# Nanobody swaps against a DauR-like HTH domain

The target was the transcriptional regulator DauR-like HTH domain-containing protein from Kineosphaera limosa.

Target sequence: MQKRHKLAVVGDLKERGFFMLKESVETAASALAVTRFTIYNYLNEIDAQVDARSHSRSAVGEDVQG

Starting nanobody, numbered sequentially along the chain: QVQLVESGGGLVQAGGSLRLSCTASGRTFSIEVEAWFRQAPGKEREFLATVEVDSGETYYMDSVKGRFTISRDKGKNTVYLQMDSLKPEDTAVYYCTALQYDGILTRYWGQGTQVTVSS

Modelled complex:
Amino acid sequence: MQKRHKLAVVGDLKERGFFMLKESVETAASALAVTRFTIYNYLNEIDAQVDARSHSRSAVGEDVQG
Amino acid sequence: QVQLVESGGGLVQAGGSLRLSCTASGRTFSIEVEAWFRQAPGKEREFLATVEVDSGETYYMDSVKGRFTISRDKGKNTVYLQMDSLKPEDTAVYYCTALQYDGILTRYWGQGTQVTVSS
Repeated sequence: MQKRHKLAVVGDLKERGFFMLKESVETAASALAVTRFTIYNYLNEIDAQVDARSHSRSAVGEDVQG
Repeated sequence: QVQLVESGGGLVQAGGSLRLSCTASGRTFSIEVEAWFRQAPGKEREFLATVEVDSGETYYMDSVKGRFTISRDKGKNTVYLQMDSLKPEDTAVYYCTALQYDGILTRYWGQGTQVTVSS
């Protein structure tokens, strides 16, 4: 129903590692009555809020040059 | 194993336009979606727009809808972000990303390109 609630469900599932496998996206889409593309949109919104300290594209460590 | 290389960032006056490009190389099959994010100083990273590779379907966050256009050149493995009516608050590092299923779901990030909008 509300996007906010669907985002929270997808965020929780992602935190639990649910989306490591491709068929998990289709399962979540069916359960939430949205399209697969909408699940990817939710994952994008969630991943925007991932803690920037976890790592950068340049990786952690003393040899980072980027 | 996907490398993303962004280009097109720079300095532009408010009201102006820029076109960002992002070219994917390496094992680029099975990319599901490509997207643009940005991060301004002192702010959280923000998702802006995405395109689904197979269908060409696009989605925009409200903050950029109507001003930014994501598009993809299938033959070149290149995604674009056309940015029009730029405002000082659009100043940020812009990141290209891709989500790929190659055994597992993996997100790849470009290095980012700076966009600065002066008033």

All structures and binding effects here are computed rather than measured, and reflect how a structure prediction model judged the interface.

## L99M+I104T

These CDR3 swaps were predicted to stabilize the complex, and the candidate became the current lead. Binder Leu99 had rested against target Tyr40, and the longer, flexible methionine also reached Leu43. The smaller Thr104 kept isoleucine's contact with target Met20, although binder Leu105 lost its backbone hydrogen bond to that residue. Wider hydrophobic contact may explain the gain, but neither swap was tested alone.

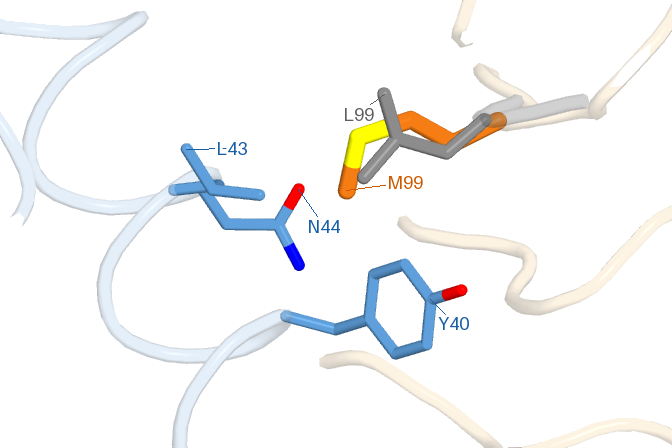
L99M beside target Tyr40, Leu43 and Asn44, with the old side chain gray, the new one orange and target residues blue. These views use one predicted model apiece and draw its polar contacts as dashes; the text goes by what most predictions agree on, which may be fewer bonds.

## Y59Q+T106S

This pair ranked worse than the current lead. In CDR2, glutamine kept Tyr59's contacts with target Phe37 and Asn41 but traded a hydrogen bond to Lys3 for one to Asn41. An amide probably covers Phe37 less well than a ring. CDR3 position 106 made no lasting contact either way, while binder Tyr101 lost its hydrogen bond to the target's Lys22 backbone.

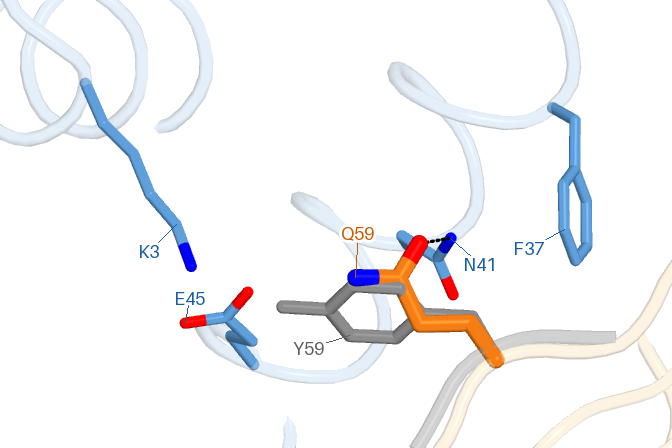
Y59Q with target Lys3, Phe37, Asn41 and Glu45.

## A35I+R107P

The modelled interface deteriorated sharply, leaving no reliable binding pose. Arg107 in CDR3 had hydrogen-bonded to target Asn44 and formed a salt bridge with Asp47, neither of which a proline side chain can do. Ala35 in CDR1 had only grazed Asn44, and isoleucine may have crowded that spot.

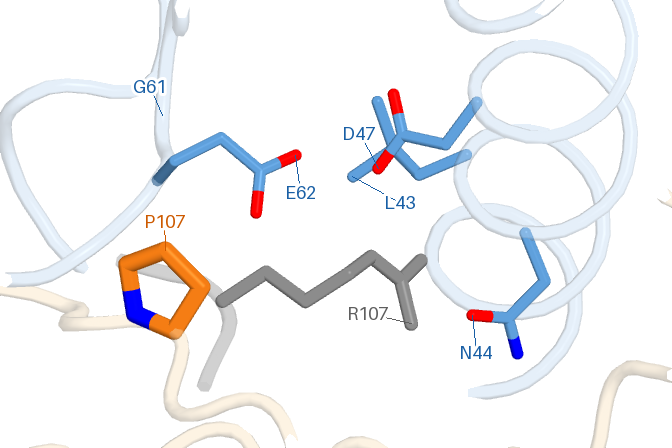
R107P laid onto the earlier pose, near target Leu43, Asn44 and Asp47.

## V33G+Y108L

These swaps were computed to be strongly unfavorable. Val33 in CDR1 had nestled against target Phe37 and Tyr40, and glycine lost both, probably leaving a gap over the rings. Binder Glu32 also lost its hydrogen bond to Tyr40, and Met99 its contact with Leu43. CDR3 position 108 had no steady target partner before or after.

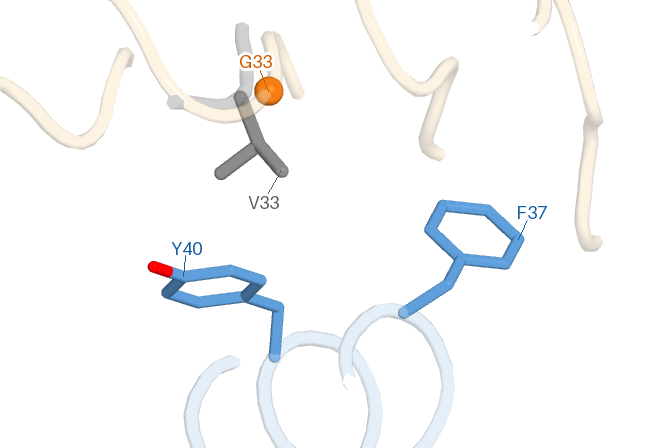
V33G with target Phe37 and Tyr40.

## Y101R+R107E

This CDR3 pair was predicted to destabilize the complex severely, and the model could not place the binder confidently. Tyr101 had lain against target Leu21 and Lys22 and hydrogen-bonded to their backbone. Arginine would bring positive charge beside that lysine, while Glu107 would set negative charge against target Asp47. Either repulsion could have contributed.

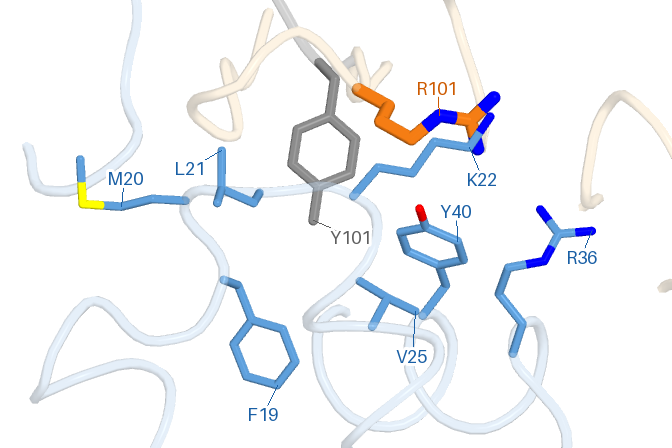
Y101R laid onto the earlier pose, near target Leu21, Lys22, Val25 and Tyr40.

## A35S+R107Y

The candidate ranked far worse, with no dependable pose. Serine was a modest change at a CDR1 site that only brushed target Asn44. The likelier cause was Tyr107, which can donate a hydrogen bond but lacks the charge to pair with target Asp47.

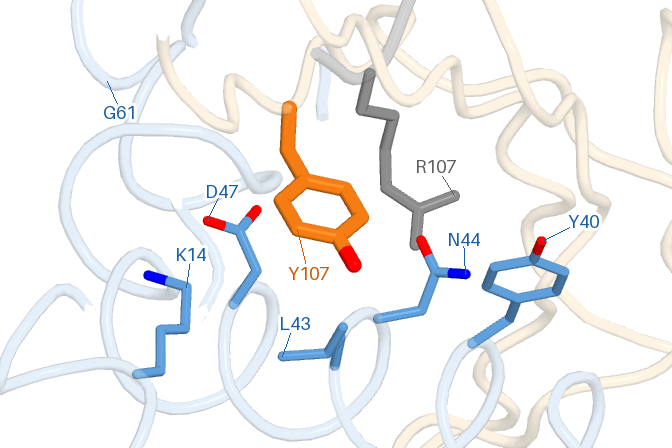
R107Y with target Tyr40, Leu43, Asn44 and Asp47.

## E32K+Y108G

These swaps were expected to hurt badly, and the binder's placement became uncertain. Glu32 in CDR1 had formed salt bridges with target Lys22 and Arg36 and a hydrogen bond with Tyr40. Lysine reversed the charge facing this basic patch. Glycine may also have loosened CDR3, although Tyr108 had made no steady target contact.

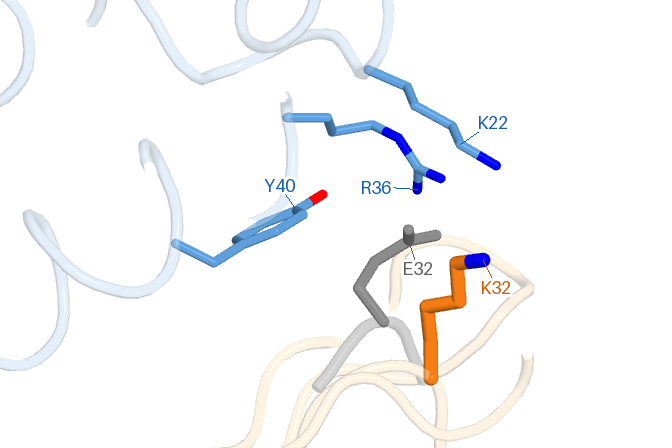
E32K laid onto the earlier pose, with target Lys22, Arg36 and Tyr40.

## V33L+T104W

The modelled interface deteriorated. Leu33 kept valine's contact with target Tyr40 but lost Phe37, while the bulky Trp104 touched Met20 just as threonine had. Taken with the glycine result, this suggested that valine's compact, branched shape suits the space by the two rings.

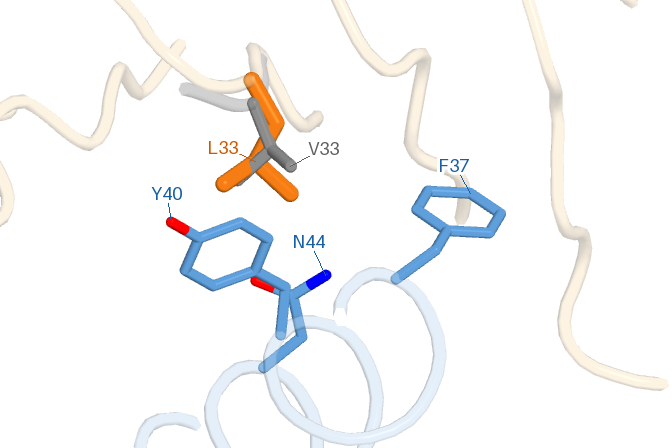
V33L with target Phe37, Tyr40 and Asn44.

## Y101H+R107S

This combination was computed to be highly unfavorable and gave no trustworthy pose. Histidine offered a smaller, more polar ring to target Leu21 and Lys22. Serine, short and neutral, could not replace Arg107's salt bridge to target Asp47. Their separate effects could not be told apart.

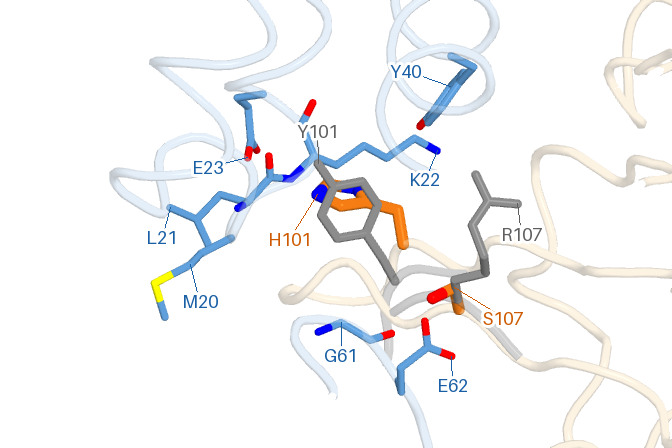
Y101H+R107S laid onto the earlier pose, near target Met20, Leu21, Lys22 and Tyr40.

## Y101F+G103I

The pair ranked far below the current lead, and no convincing pose emerged. Phenylalanine kept the ring at 101 but dropped the hydroxyl, a hydrogen-bonding group. Gly103 had only skimmed target Met20, yet glycine permits backbone angles that isoleucine resists, so that swap may have distorted CDR3.

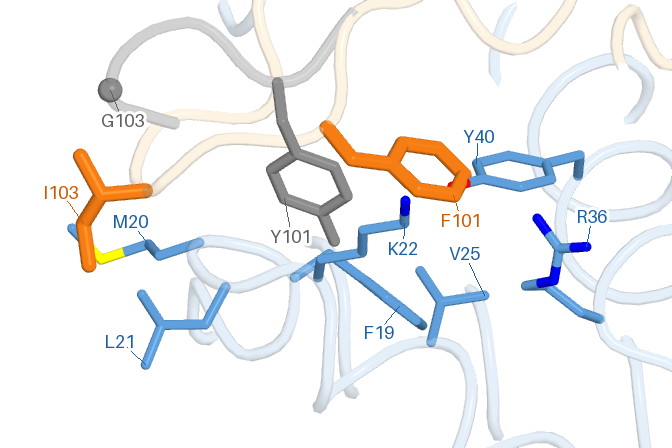
Y101F+G103I laid onto the earlier pose, near target Phe19, Met20, Leu21 and Lys22.

## T104M+Y108S

These CDR3 swaps were predicted to leave stability about unchanged, and the current lead stayed. Met104 still touched target Met20, and Ser108, like tyrosine, had no steady partner. Binder Glu32 and Tyr101 lost hydrogen bonds to target Tyr40 and Lys22 respectively, and Leu105 left Tyr40. The contacts did not explain why this cost so little.

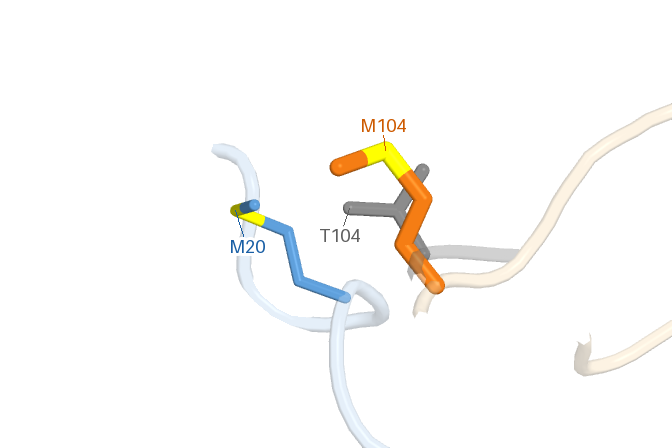
T104M with target Met20.

## R107N+Y108F

The swaps were predicted to destabilize the complex greatly, leaving the pose unresolved. Asparagine can hydrogen-bond but lacks arginine's reach and its charge for target Asp47. Since binder position 108 had just tolerated serine, losing Arg107 was the more plausible cause.

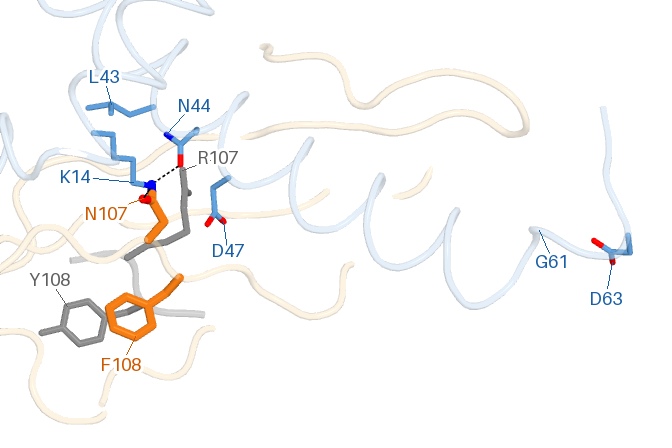
R107N+Y108F with target Leu43, Asn44 and Asp47.

## L105R+Y108S

This candidate was expected to hurt binding severely and yielded no credible pose. Leu105 in CDR3 had sat against target Phe19 and Tyr40, a hydrophobic site poorly suited to a charged group. Y108S had been tolerated earlier, which pointed to the arginine.

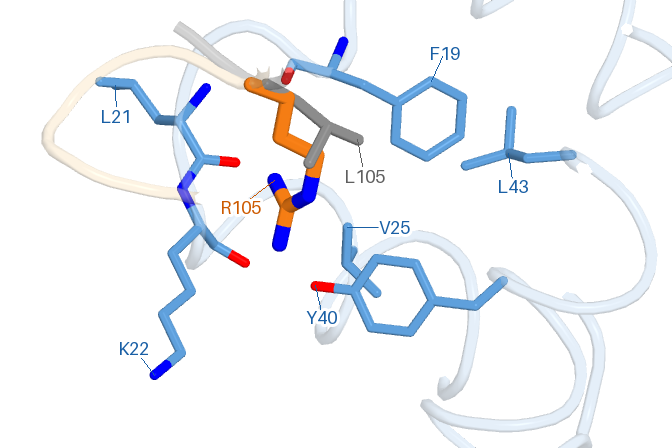
L105R laid onto the earlier pose, near target Phe19, Val25, Tyr40 and Leu43.

## E52D+Y101F

The modelled interface improved, and this candidate became the current lead. In CDR2, the shorter Asp52 preserved glutamate's salt bridge with target Arg36 and contact with Phe37. Phe101 gave up tyrosine's hydrogen bonds but touched target Phe19, Met20 and Val25 as well as Leu21 and Lys22. Binder Thr104 exchanged its Met20 contact for a hydrogen bond to the Phe19 backbone, and Tyr59 lost its bond to Lys3.

Broader nonpolar contact may have outweighed the lost bonds, though the credit could not be divided between the swaps. The result also cast suspicion on G103I in the earlier Y101F candidate.

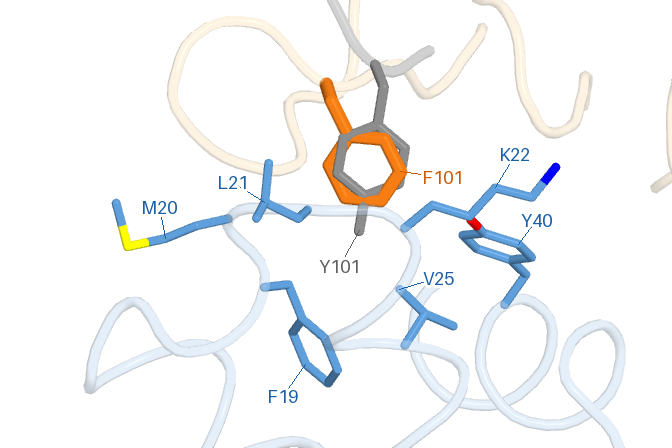
Y101F with target Phe19, Met20, Leu21, Lys22, Val25 and Tyr40.

## D54S+F101W

Against the new lead, this pair ranked worse. Asp54 in CDR2 had formed a salt bridge with target Lys22, whereas serine merely brushed Arg36. Trp101 touched the same residues as phenylalanine, and binder Glu32 lost its hydrogen bond to Tyr40. The missing charge or the larger ring could have been responsible.

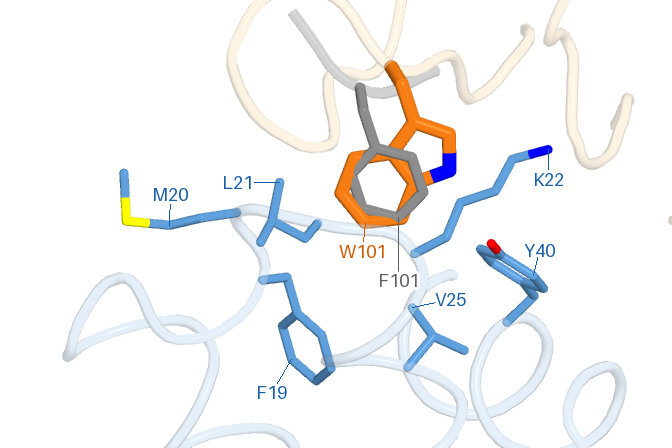
F101W with target Phe19, Met20, Leu21, Lys22, Val25 and Tyr40.

## G103I+L105I

These CDR3 swaps were computed to be very unfavorable. Ile103 only grazed target Leu21 and Lys22. Ile105 kept Phe19 and Tyr40 and added Val25, but lost leucine's backbone hydrogen bond with Phe19. Binder Glu32 lost its bonds to Lys22 and Tyr40, and Phe101 left Met20, although Tyr59 gained hydrogen bonds to Lys3 and Glu45. The two β-branched residues may have reshaped the loop.

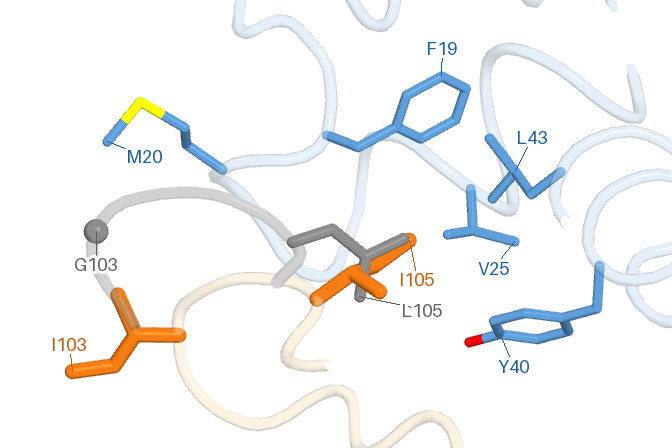
G103I+L105I with target Phe19, Met20, Val25, Tyr40 and Leu43.

## F101Y+L105S

The candidate ranked far worse, and the model settled on no reliable pose. Earlier leads had accommodated Tyr101, so the likelier problem was Ser105, too small and polar to cover target Phe19 and Tyr40 as leucine had.

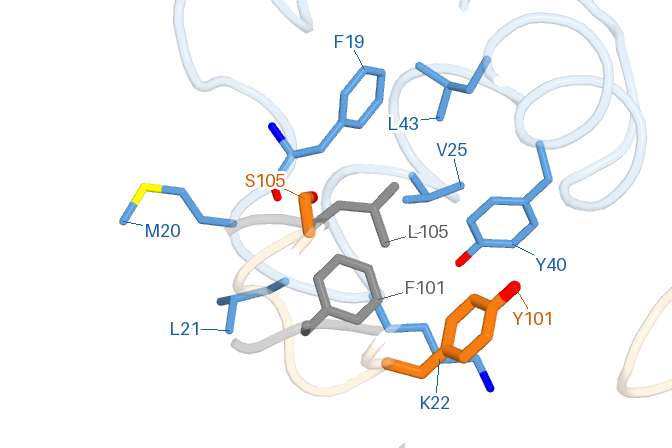
F101Y+L105S laid onto the earlier pose, near target Phe19, Leu21, Lys22 and Tyr40.

## The final design and what the target wants

The best design carried L99M+I104T and E52D+Y101F. It ranked far better than the start, with a confidently predicted interface.

Final sequence: QVQLVESGGGLVQAGGSLRLSCTASGRTFSIEVEAWFRQAPGKEREFLATVDVDSGETYYMDSVKGRFTISRDKGKNTVYLQMDSLKPEDTAVYYCTAMQFDGTLTRYWGQGTQVTVSS

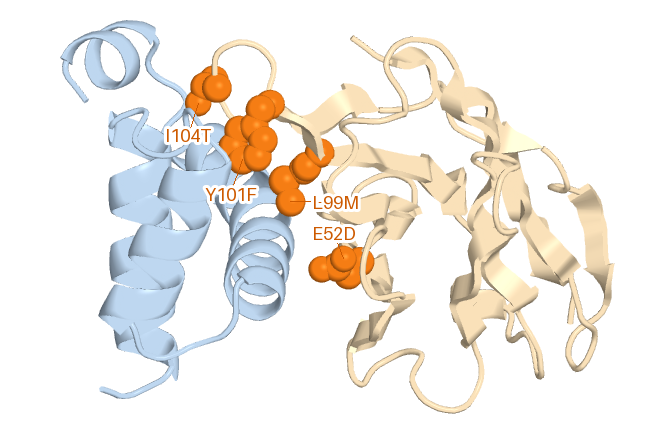
The whole final complex, with the target pale blue, the binder pale orange and side chains that differ from the start as orange spheres.

The predictions favored hydrophobic cover for the target's Phe19–Leu21 loop and the neighboring helical surface. Binder Phe101 lay across the loop and Val25, Leu105 met Phe19 and Tyr40, and Met99 spanned Tyr40 and Leu43. Val33 fitted against target Phe37 and Tyr40, and Tyr59 against Phe37 and Asn41. The binder's framework residues Phe37, Phe47 and Met61, never varied, covered target Asn44, Glu45 and Ala48.

They also favored complementary charge: acidic binder residues at 32, 52 and 54 facing target Lys22 and Arg36, and Arg107 reaching Asn44 and Asp47. Every candidate without Arg107 lost a reliable pose, though each carried a second swap.

Binder positions 104 and 108 looked more permissive. The predictions argued against reversing the interface charges, placing polar side chains at 105, resizing Val33 or replacing Gly103 with a bulky, branched residue.